A glutamate on one strand of the target, a DUF2190 family protein from Moraxellaceae, offers a negative charge amid a site of strands and loops. The binder is an antibody Fv. All binding outcomes here, like the structures behind them, are computed rather than measured.

Target: MANTTKSAIVAVTMLAMSELIGNRFVSAKGKQATADDPIFGIVPVDAKQGESVAVEILGVGIVESGGAIERGDKVGSDAQGCAVKSETGQFIALSSASGANEPVKVLLR

Starting Fv: VH: QVQLKESGPGLVAPSQSLSITCTVSGLSDPKSQENWVRQPPGKGLEWLGMIYVNGTPLYNSTLKSRLSISKDNSKSQIFLKMNSLQTIDDARYYCVRIIVSSGQESYWGQGTLVTVSA VL: QAVVTQESALTTSPGETVTLTCRSSTGAVTTGHWPNWVQEKPDHLFTGLIGATSNRNPGVPARFSGSLIGDKAALTITGAQTEDEAIYFCALRYSGQWVFGGGTKLTVL

Numbering is sequential along each chain; H: and L: mark the heavy and light chains, and target residues have no prefix. That glutamate, E64, starts out in a salt bridge with L:R93. CDR-L1 reaches E19, I21, R24 and Q80, while the heavy chain meets the stretch from S98 to P103. Each design is made from the reference, the best so far, and compared with it.

With L:G32Q/L:H33K/L:Y94N/L:S95Y, predicted affinity decreases sharply. In the reference, the L:G32 backbone hydrogen-bonds to R24, L:H33 engages E19 and I21, and L:S95 bonds to G22 and D46. The variant cannot be placed reliably, so which of these it loses is unknown.

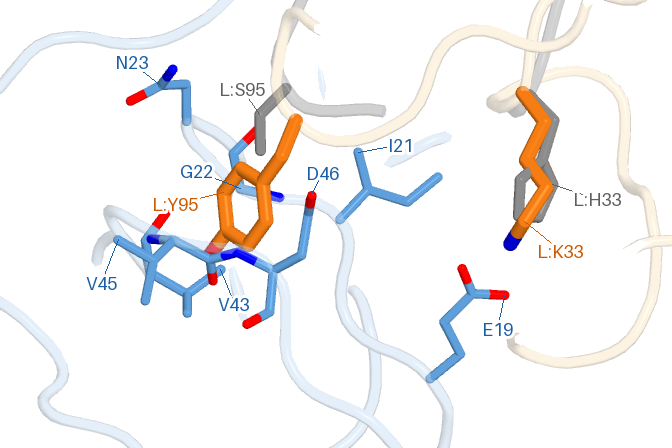
L:S95Y and L:H33K overlaid on the reference pose near E19, I21, G22 and D46, with old side chains gray, new ones orange and target residues blue. In every panel, a dashed line is a polar contact in that particular model; a bond that most other predictions lack is treated as absent in the text.

H:D29L/L:G96L is a better predicted binder and becomes the reference. L:G96 in CDR-L3 had no lasting contact, whereas leucine rests against N23, E64 and P103. H:29 stays off the target, and H:Q33 and H:V53 give up hydrogen bonds to E102. The added nonpolar packing is the likelier cause, though the mutations arrive together.

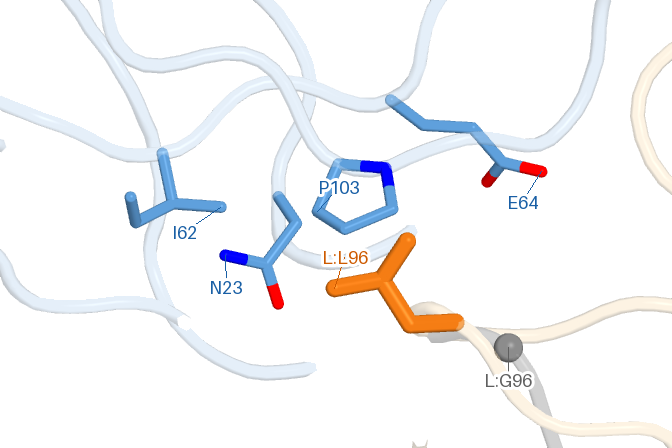
L:G96L beside N23, I62, E64 and P103.

Predicted affinity falls steeply for H:Y52Q/L:A28F/L:G32M/L:Y94I. H:Q52 finds hydrogen bonds to S96 and E102, and L:M32 adds packing on Q32 and Q80, but L:F28 only grazes E19. L:I94 loses the tyrosine's packing on D46, and H:Q104 releases N101. The new contacts apparently fail to offset the losses.

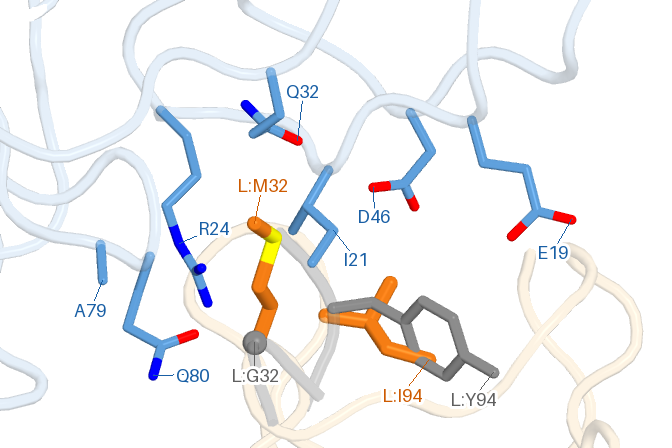
L:G32M and L:Y94I with I21, R24, Q32, D46 and Q80.

H:V100P/L:T26H increases predicted affinity, and both mutations are carried forward. Proline in CDR-H3 lies against G99 as valine did. Histidine in CDR-L1 keeps the packing on E19 and K48 but drops threonine's hydrogen bond, while L:S95 trades a bond to N23 for one to D46. These contacts hardly explain the gain; proline may steady its loop.

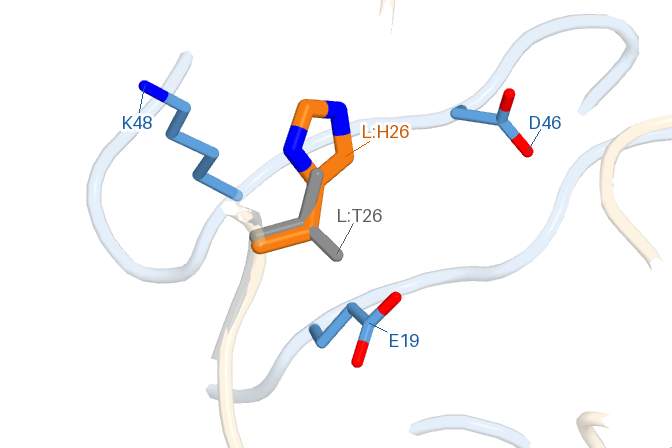
L:T26H near E19, D46 and K48.

L:T30E/L:G32T is a poorer predicted binder. L:E30 loses a faint contact with Q80. L:T32 keeps the backbone bond to R24 but only packs on Q80, where glycine made a hydrogen bond. H:P100 and L:W34 also leave G99 and A100, suggesting a shifted fit.

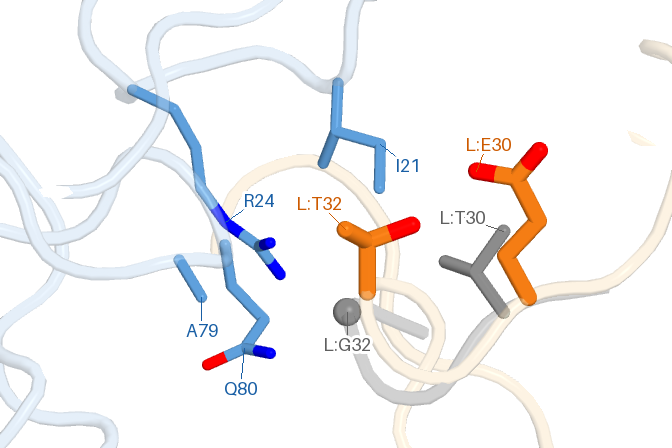
L:G32T and L:T30E with I21, R24 and Q80.

For H:I99P/L:H26T/L:Y94L/L:L96G, predicted affinity decreases greatly. The design undoes two adopted mutations, replaces the tyrosine resting on D46, and puts proline at a noncontacting CDR-H3 position. No dependable pose emerges, and the loss cannot be assigned to any one change.

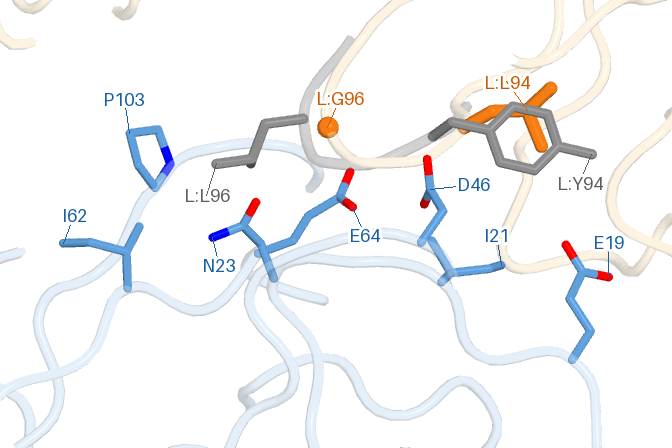
L:L96G and L:Y94L overlaid on the reference pose near N23, D46, E64 and P103.

H:P100N/L:A28I/L:T31I/L:S95R leaves predicted affinity about unchanged, so the reference stays. L:R95 packs on G22 and D46 without serine's hydrogen bonds, L:I31 cannot bond to Q80, and H:N100 and L:I28 merely brush the target. Those bonds seem dispensable here, unless something compensates.

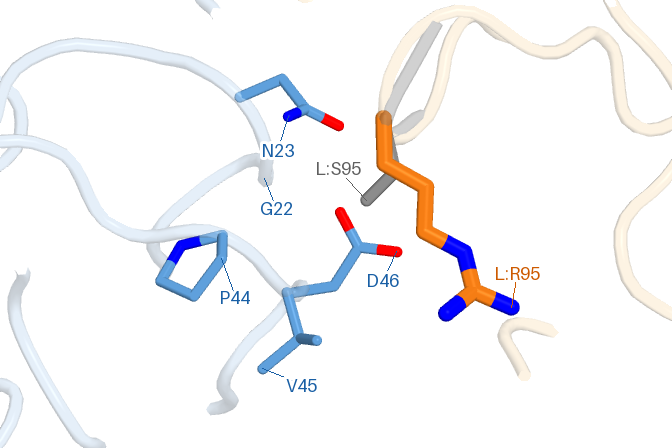
L:S95R beside G22, V45 and D46.

H:Y52R/L:G32E/L:Y94I/L:S95A is a much poorer predicted binder. The reference residues contact E102, P103, R24, Q80, D46 and G22, but the variant's pose is too uncertain to read. Placing opposite charges near E102 and R24 does not appear sufficient to hold it.

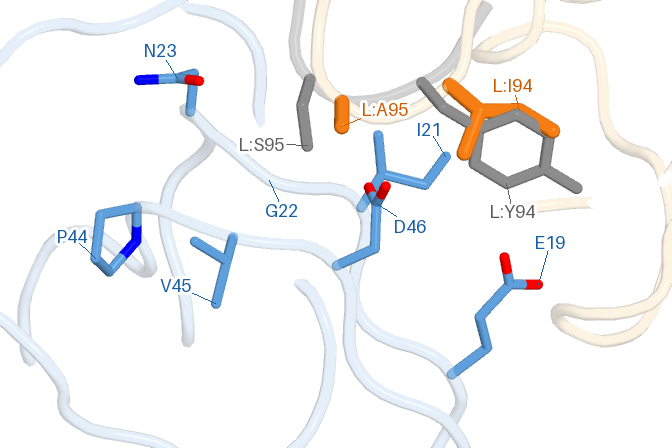
L:S95A and L:Y94I overlaid on the reference pose near I21, G22 and D46.

A large decrease in predicted affinity follows H:Q33F/L:S95Y. Both swap hydrogen bonds for packing: H:F33 lies on N101 and E102 instead of bonding to the A100 backbone, and L:Y95 lies on G22 and D46. Since L:R95 shed the same D46 bonds without evident cost, the lost glutamine or the bulk of either ring is more suspect.

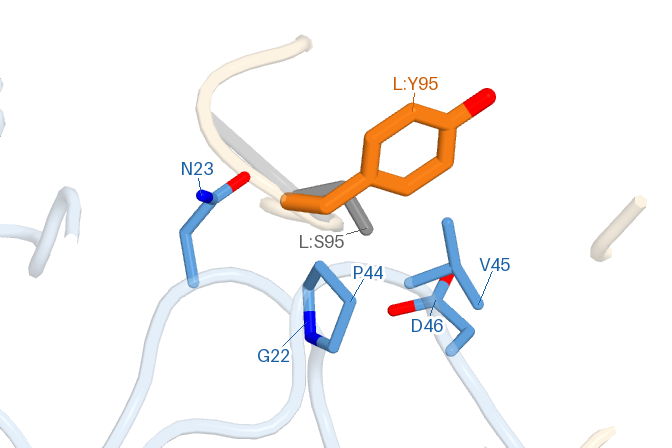
L:S95Y beside G22, V45 and D46.

Predicted affinity holds roughly level with L:T31S/L:S95R, which is not adopted. L:S31 preserves the hydroxyl and its bond to Q80. L:R95 packs on G22 and V45, forming no salt bridge with D46. This position again seems to accept a long, flexible side chain.

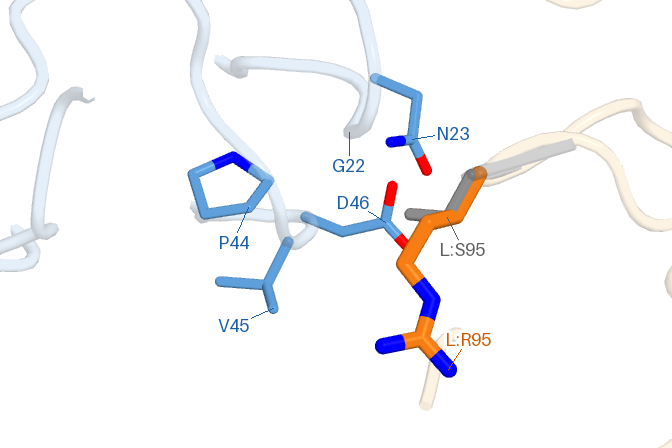
L:S95R with G22, P44, V45 and D46.

L:R93H/L:S95Y sharply decreases predicted affinity. Arginine paired with E64 and hydrogen-bonded to the N101 backbone; the shorter, largely neutral histidine does neither. L:Y95 packs on G22, N23 and V45, and CDR-H3 rearranges around N101. The missing salt bridge is a plausible cause, but tyrosine may contribute.

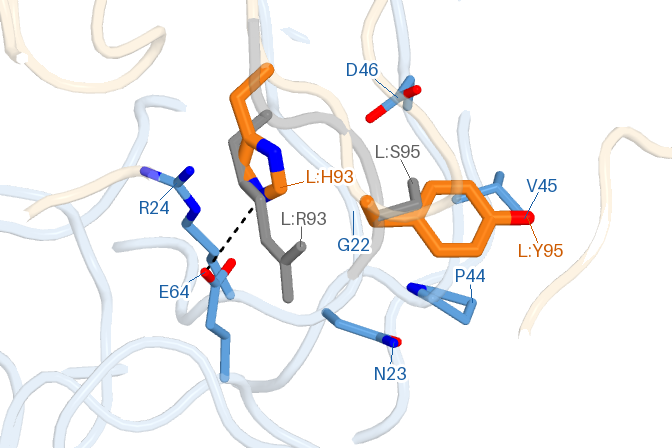
L:S95Y and L:R93H with G22, N23, R24, V45 and E64.

H:V53L/L:L96Y is a far poorer predicted binder. Tyrosine retains leucine's partners and adds a hydrogen bond to the E64 backbone, yet L:R93 stops packing on E64 and H:L53 slips from S98. The larger ring may crowd the neighbourhood of the salt bridge.

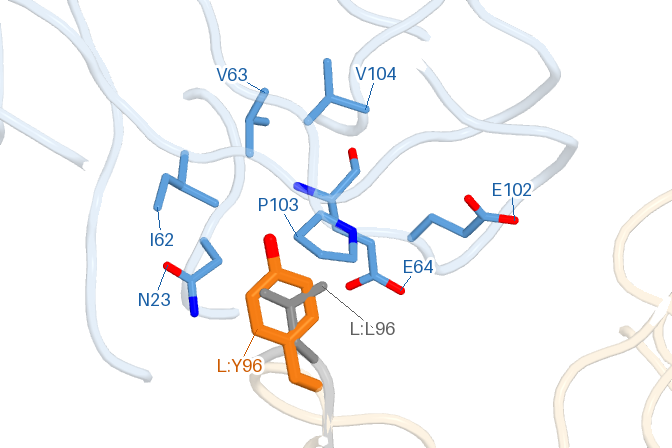
L:L96Y beside N23, I62, E64 and P103.

With H:P30D/H:Y52P/H:P57T/H:I98T, predicted affinity increases, making this the new reference. H:P52 keeps contact with E102 but not P103, and the other three positions make no lasting contact. Nearby, H:N54 now bonds to the S96 backbone, and H:T56 and H:L58 settle on P103. Moving a proline within CDR-H2 may reshape the loop, though no mutation is tested alone.

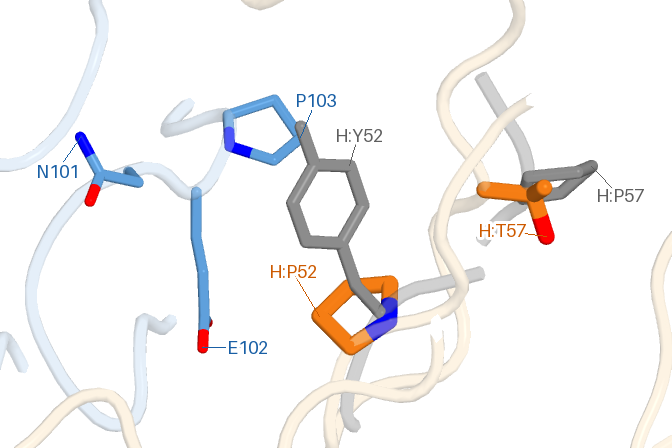
H:Y52P and H:P57T near N101, E102 and P103.

L:R93G/L:L96W brings a steep decrease in predicted affinity. Tryptophan extends leucine's contacts to I62 and E102, but glycine abandons E64 and N101, and the H:N54 and H:T56 contacts vanish. Broader packing seemingly cannot replace the arginine, and may itself displace CDR-H2.

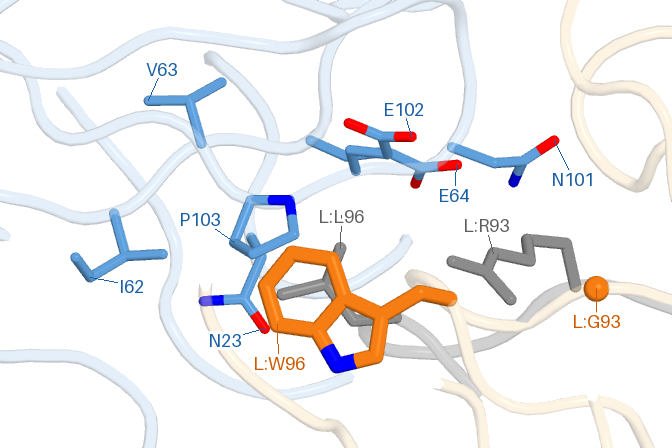
L:L96W and L:R93G with N23, I62, E64, N101 and P103.

H:P100S/L:W34E is a comparable predicted binder and is not kept. L:E34 exchanges tryptophan's packing on A100 for a salt bridge with R24 and a hydrogen bond to N101, but sits near the like-charged E64, so attraction and repulsion may cancel. H:S100 still bonds to the A100 backbone while losing proline's packing on S98 and G99.

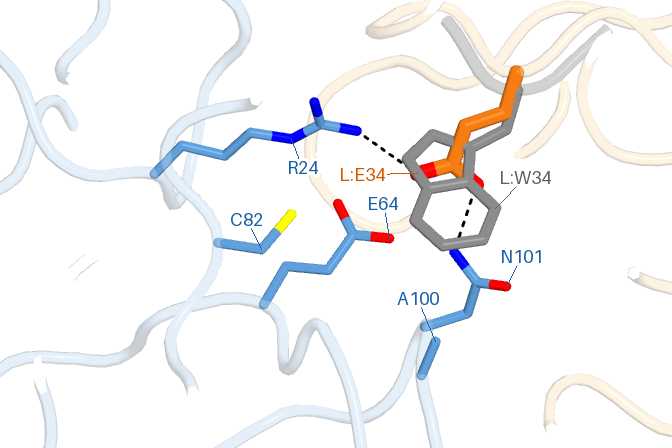
L:W34E among R24, E64, A100 and N101.

Predicted affinity decreases with L:H26T/L:L96G, a return to two starting residues. L:T26 regains its bond to E19 but leaves K48, and L:G96 scarcely reaches N23 and E64. This fits a useful role for leucine's packing, without separating it from that of histidine.

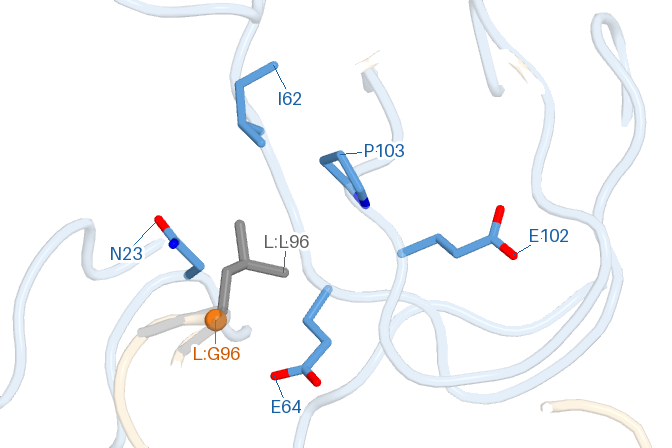
L:L96G beside N23, I62, E64 and P103.

The best design overall combines H:D29L/L:G96L, H:V100P/L:T26H and H:P30D/H:Y52P/H:P57T/H:I98T. It is a far better predicted binder than the start, with a confidently modelled interface.

Final Fv: VH: QVQLKESGPGLVAPSQSLSITCTVSGLSLDKSQENWVRQPPGKGLEWLGMIPVNGTTLYNSTLKSRLSISKDNSKSQIFLKMNSLQTIDDARYYCVRTIPSSGQESYWGQGTLVTVSA VL: QAVVTQESALTTSPGETVTLTCRSSHGAVTTGHWPNWVQEKPDHLFTGLIGATSNRNPGVPARFSGSLIGDKAALTITGAQTEDEAIYFCALRYSLQWVFGGGTKLTVL

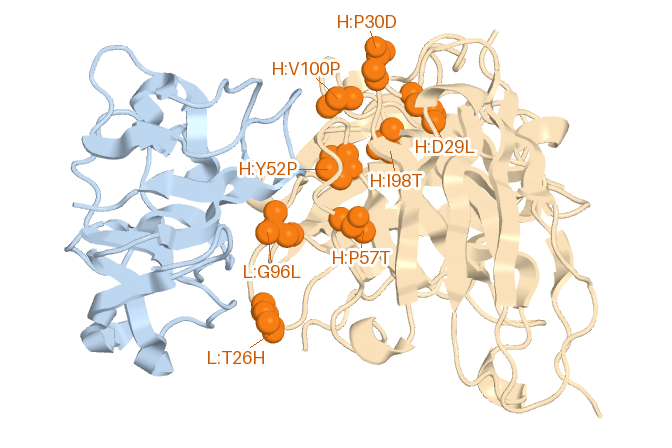
The final complex, target pale blue and binder pale orange, with side chains that differ from the start as orange spheres.

Against this target, the predictions favor arginine at L:93, bridging E64 and the N101 backbone, with a medium-sized aliphatic residue at L:96 covering N23, E64 and P103. They favor a CDR-H2 with proline at H:52 that reaches from S96 to P103, glutamine at H:33 for the A100 backbone, and histidines at L:26 and L:33 beside E19. Glycine at L:32 and tyrosine at L:94 are worth keeping, since every design replacing either is a poorer predicted binder. L:31, L:34 and H:100 look more permissive, and L:95 accepts serine or arginine. The predictions disfavor removing the L:93 charge or placing large aromatics at L:95, L:96 or H:33, although each of these was tried only alongside other mutations.